# Tuning an antibody against a Nocardiopsis stress response protein

The target was an Asp23/Gls24 family envelope stress response protein from Nocardiopsis, or possibly one domain of it. The site covered two helical stretches, V22 to Q29 and E81 to T87, along with loop residues between D11 and I18, at D52, and from G88 to R90.

Target sequence: MTGLGHAVARDPGGRTDIPPRVVERVAVQALREVPEAGPARSRVVRAWMSGDNVRLRLRITVRYRRSVTGVADRVRSHVRERVEWATGGRVHHVDIEIAELVR

Starting antibody Fv: VH: QVQLQQSGAELVKPGASVKLSCKASGYTFTRHYMNWVRQRPEQGLEWIGWIRPSSGRTQYNEKFKGKATLTTDTSSSTAYMQLSRLTSEDSAVYFCARHKQFGLLDYWGQGTLVTVSA VL: DIVMTQSPATLSVTPGDRVSLSCRASQSIVEFLHWYQQKSHESPRLLIKYASQLASGIPSRFSGSGSGSDFTLSINSVEPEDVGVYYCQNSDFSPDTFGAGTKLELK

Antibody residues carry H: for the heavy chain or L: for the light, numbered sequentially along each chain, and residues without a prefix belong to the target. Every structure and every effect on binding here came from a prediction model, and none was measured. Each variant was built on and compared with the reference, the best design up to that point.

## The light chain's CDR-L1

L:F32V made binding far less likely, by the model. The phenylalanine had only grazed R25, yet with valine no reliable pose emerged. So slight a contact does not explain the result, though the ring may have supported neighbouring loops.

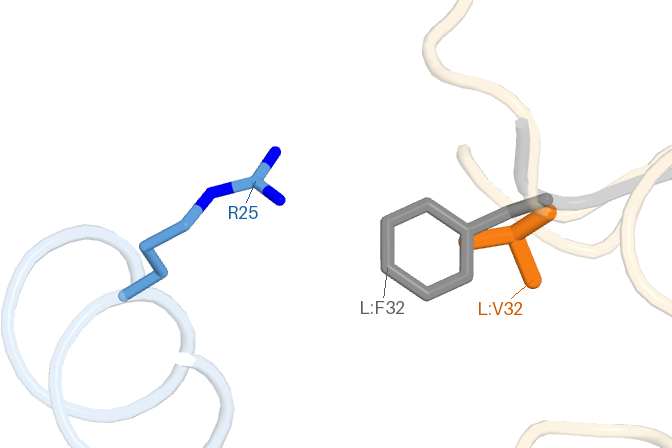
L:F32V near R25, with the variant laid onto the earlier pose, the old side chain gray, the new one orange and target residues blue. Throughout, dashed lines are the polar contacts of just the one model drawn; the text counts only contacts that most of the models share.

With L:E31L, the model judged the antibody more likely to bind, and this became the reference. The glutamate had no steady partner, whereas leucine packed against L4 in a shifted pose. L:Y50 also reached G5 and V8, although H:Q101 lost its packing on I18 and T87. Trading an unpaired charge for a hydrophobic side chain probably suited this edge of the site.

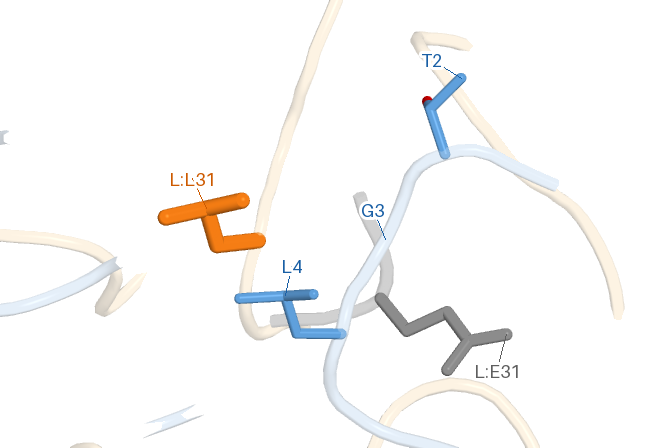
L:E31L beside T2, G3 and L4, with the old binder laid onto the new pose.

## The heavy chain along the E81–T87 helix

H:R52P was far less likely to bind, according to the model. This CDR-H2 arginine had formed salt bridges with E81 and E84, and without it the complex could not be placed confidently. Proline removes the charge and restricts the backbone, and either could have been responsible.

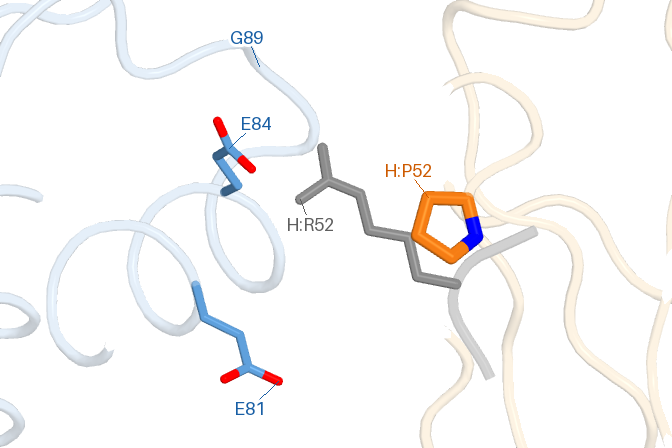
H:R52P with E81, E84 and G89.

The modelled likelihood of binding fell with H:H99Q, in CDR-H3. Histidine had packed on W85, and glutamine kept that contact while adding hydrogen bonds to the tryptophan's side chain and backbone. Elsewhere, H:Y33 stopped packing on E81. The contacts give no clear reason for the drop, a reminder that extra hydrogen bonds need not improve a design.

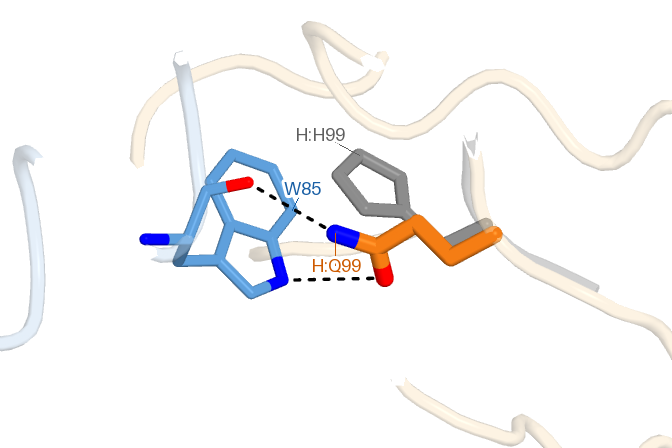
H:H99Q next to W85.

H:F102L raised the predicted chance of binding and was carried forward. Leucine kept the phenylalanine's packing on I18, V22 and A86 and its backbone hydrogen bond with A86, giving up only V8. The pose shifted, taking L:Y50 off G5 and V8 while H:Q101 regained I18 and L:F93 met W85. The smaller side chain may have let the loop settle better into this hydrophobic patch.

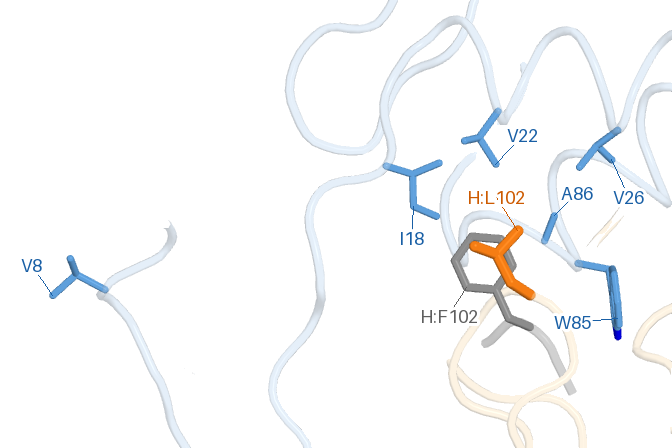
H:F102L among V8, I18, V22, V26, W85 and A86.

## Aromatic residues facing the helices

The pair H:Y33S/L:F32Y left the antibody far less likely to bind in the model. H:Y33, in CDR-H1, had hydrogen-bonded to E81 and packed on W85, while L:F32 by then rested on V22. The variant had no dependable pose. Serine cannot cover a tryptophan as tyrosine does, and a new hydroxyl might sit poorly by V22, but the two effects could not be separated.

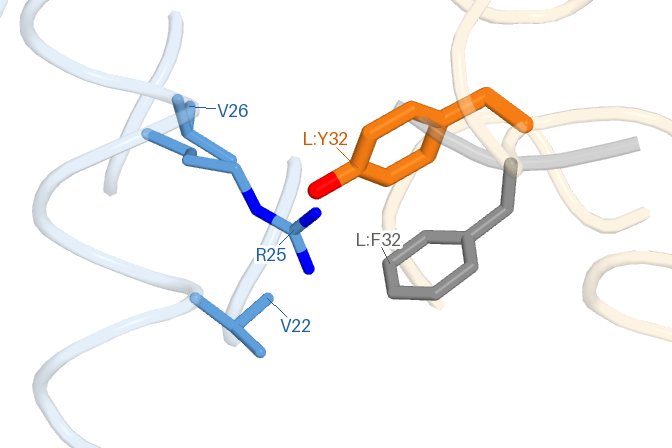
L:F32Y near V22, R25 and V26, with the variant laid onto the earlier pose.

For H:W50Y/L:L31R, the model rated binding less likely. The CDR-H2 tryptophan had packed on E81, and tyrosine instead hydrogen-bonded to E81 and R82 and packed on W85. L:L31 had been lying against R25 and V26, where arginine found no steady contact, although L:D92 gained a salt bridge with R25. Lost packing and a positive charge near R25 are plausible costs, but neither mutation was tested alone.

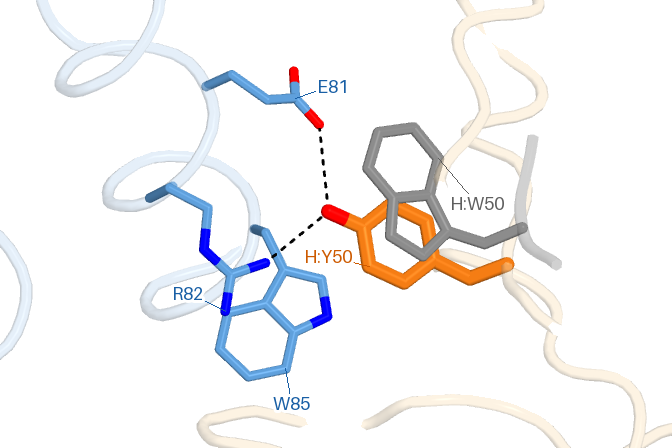
H:W50Y with E81, R82 and W85.

## CDR-H3 against the target's backbone

H:Q101L sharply reduced the computed likelihood of binding. Glutamine had packed on R15 and I18 and hydrogen-bonded to the backbone of T16 and T87. Leucine packed on T16, I18 and T87 in a shifted pose, but the hydrogen bonds were gone. Exposed backbone groups here apparently needed a polar partner.

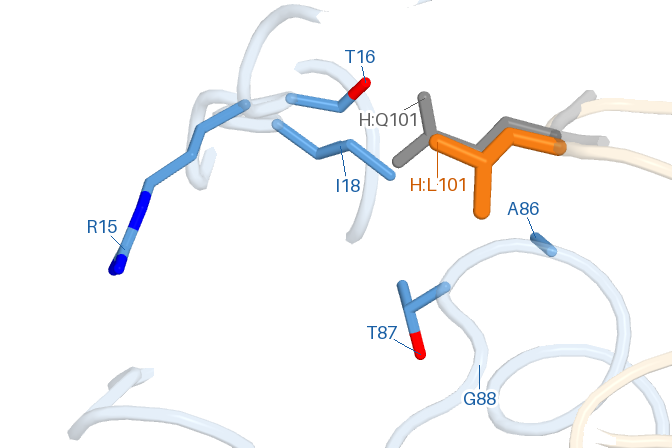
H:Q101L among R15, T16, I18, A86, T87 and G88.

## CDR-H2 and CDR-L3 around E81 and W85

H:R57K/L:S91M came out more likely to bind, by the model, and both mutations entered the reference. Lysine kept the arginine's packing on E81 but not its salt bridge, and H:R52 lost its bridge to E81 too. In CDR-L3, methionine packed on W85, which serine had scarcely reached, while H:R31 and H:H32 gained contact with R15. Fuller burial of W85 may have outweighed the lost charge pairs, though the credit belongs to the two mutations together.

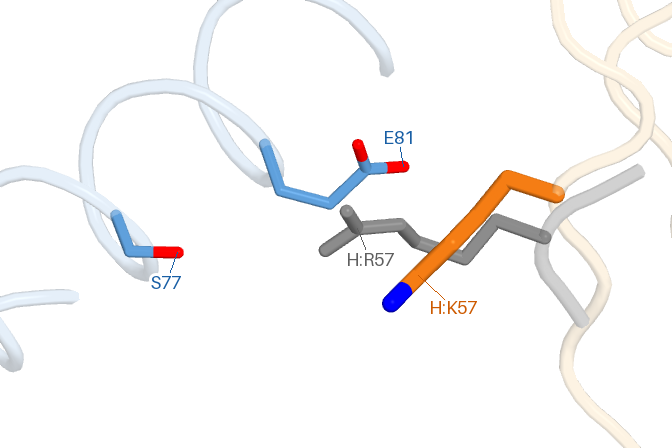
H:R57K near S77 and E81.

## The D11–I18 loop and the rim of the site

H:H32N, in CDR-H1, left the predicted chance of binding about the same, so the reference was unchanged. Histidine had packed on G14 and R15, whereas asparagine packed on G13 and hydrogen-bonded to its backbone. New contacts with D11 and P12 came alongside lost ones with E81 and V26, seemingly an even trade.

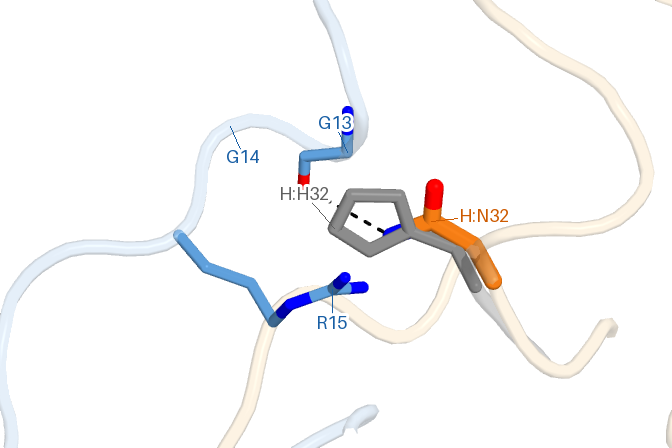
H:H32N beside G13, G14 and R15.

The model found H:R98K/L:L31V far less likely to bind. The arginine, at the base of CDR-H3, had hydrogen-bonded to the backbone of G13, but lysine only brushed P12 and G13. Valine hardly reached R25, where leucine had packed on both R25 and V26, and CDR-H1 lost its packing on R15. Both replacements have less reach, and either could have contributed.

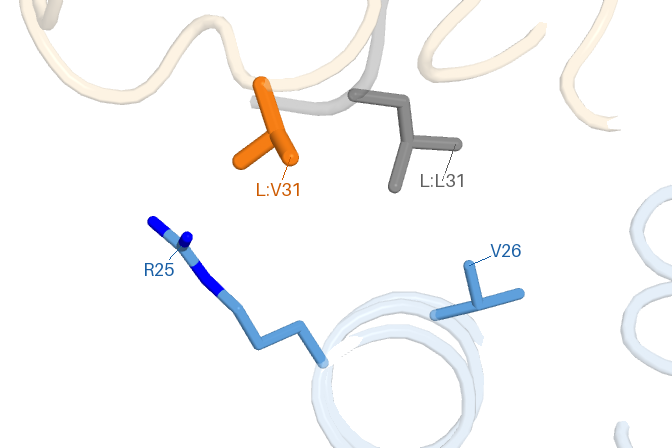
L:L31V with R25 and V26.

## The heavy-chain loops and their partners

Binding became far less likely, by the model, with H:Y33P. Tyrosine had packed on E84 and W85 and hydrogen-bonded to the W85 backbone, while proline made no lasting contact. H:Q101 also lost its bond to T87. As with the earlier variant containing serine here, the result suggests that the ring mattered, though proline may also have distorted the loop.

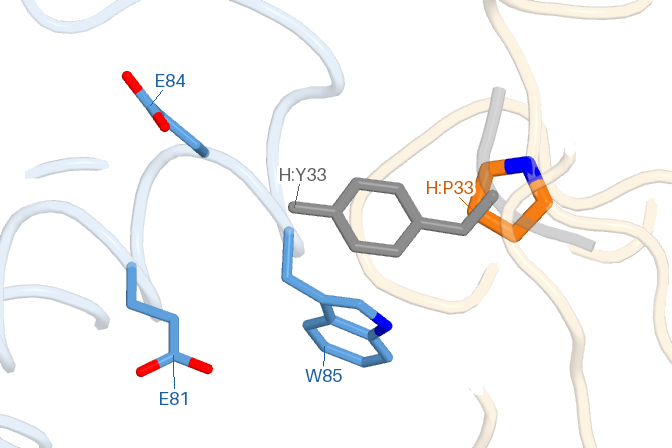
H:Y33P near E81, E84 and W85.

H:L102P brought a large drop in the modelled likelihood of binding. Leucine had covered I18, V22 and A86, and with proline no trustworthy pose was found. Proline has less reach and no backbone NH, so it may have disrupted both the packing and the hydrogen bond with A86 that phenylalanine and leucine shared.

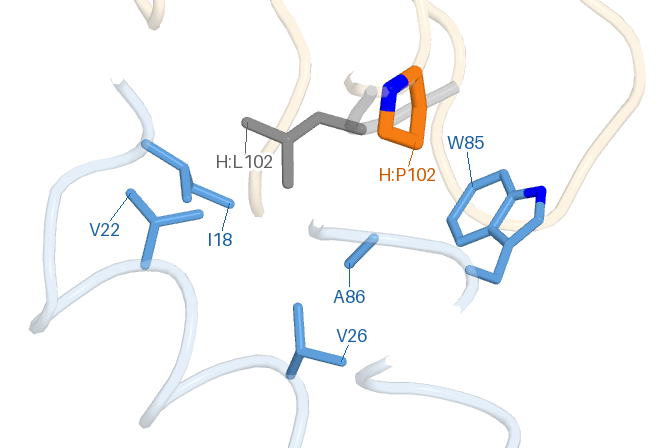
H:L102P among I18, V22, V26, W85 and A86.

A variant carrying H:R98L was predicted to be far less likely to bind. Leucine's side chain cannot replace the arginine's hydrogen bond to G13, and the model settled on no convincing pose. Since lysine had also failed to make that bond, the guanidinium group itself may have been needed, for the contact or for the shape of CDR-H3.

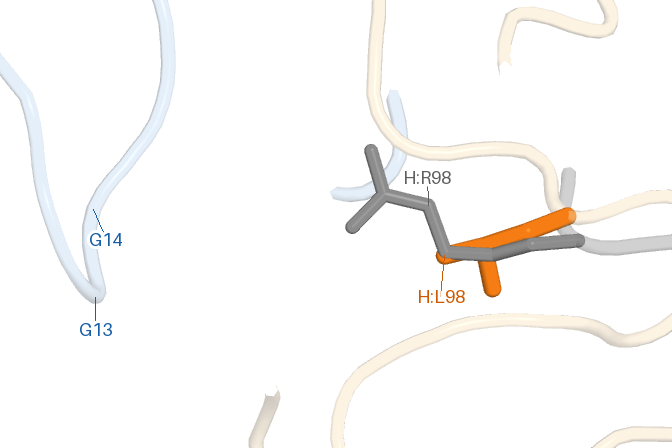
H:R98L beside G13 and G14.

## CDR-L1 and CDR-H3 at the helices

On its own, L:L31V made the antibody less likely to bind, by the model. Valine packed on R25 but lost V26, and CDR-H1 again let go of R15. Set beside glutamate and arginine, this suggests that the position needed both hydrophobicity and leucine's length. The drop was smaller than for H:R98K/L:L31V, implying that the lysine had added a cost of its own.

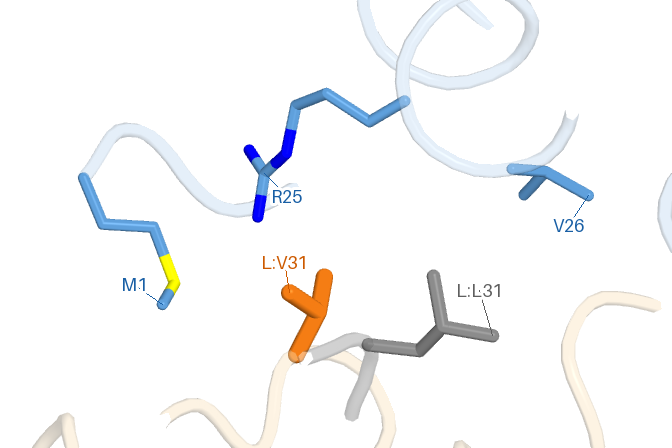
L:L31V with M1, R25 and V26.

H:G103P was, in the model's estimate, far less likely to bind. Glycine had made only glancing contact with W85, yet proline left the pose unresolved. The contacts do not account for this, but CDR-H3 may have needed a backbone conformation that glycine allows and proline forbids.

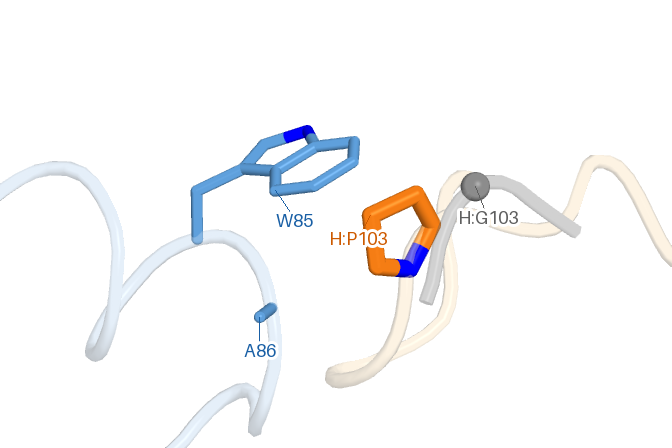
H:G103P near W85 and A86, with the variant laid onto the earlier pose.

## What this target wants

The best design carried H:R57K/H:F102L/L:E31L/L:S91M. By the model, it was far more likely to bind than the starting antibody, and its interface was predicted with confidence.

Final sequence: VH: QVQLQQSGAELVKPGASVKLSCKASGYTFTRHYMNWVRQRPEQGLEWIGWIRPSSGKTQYNEKFKGKATLTTDTSSSTAYMQLSRLTSEDSAVYFCARHKQLGLLDYWGQGTLVTVSA VL: DIVMTQSPATLSVTPGDRVSLSCRASQSIVLFLHWYQQKSHESPRLLIKYASQLASGIPSRFSGSGSGSDFTLSINSVEPEDVGVYYCQNMDFSPDTFGAGTKLELK

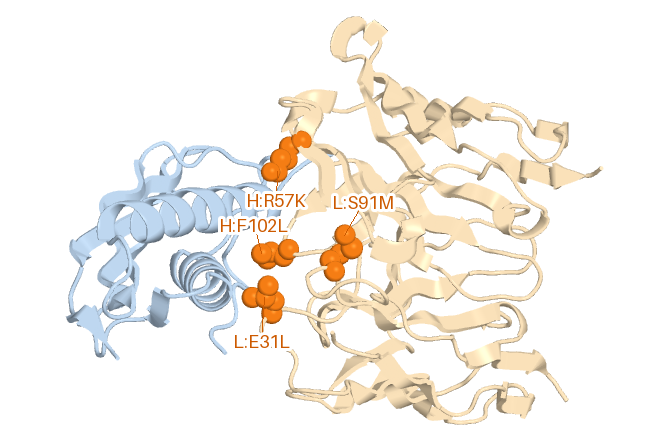
The whole final complex, with the target pale blue, the binder pale orange and side chains that differ from the start as orange spheres.

The predictions favored a close enclosure of W85, formed by tyrosine at H:33, tryptophan at H:50, histidine at H:99 and methionine at L:91, although methionine was only tested together with lysine at H:57. They favored leucine at H:102 against I18, V22 and A86, leucine at L:31 against R25 and V26, and phenylalanine at L:32 by V22.

Among polar contacts, the model preferred arginine at H:98 and glutamine at H:101 to meet the target's backbone at G13, T16 and T87, and arginine at H:52 opposite E84. Salt bridges to E81 appeared dispensable, and H:32 accepted either histidine or asparagine.

The predictions argued against a charged or shorter side chain at L:31, valine at L:32, leucine in place of the hydrogen bonders at H:98 and H:101, and proline at H:33, H:52, H:102 or H:103.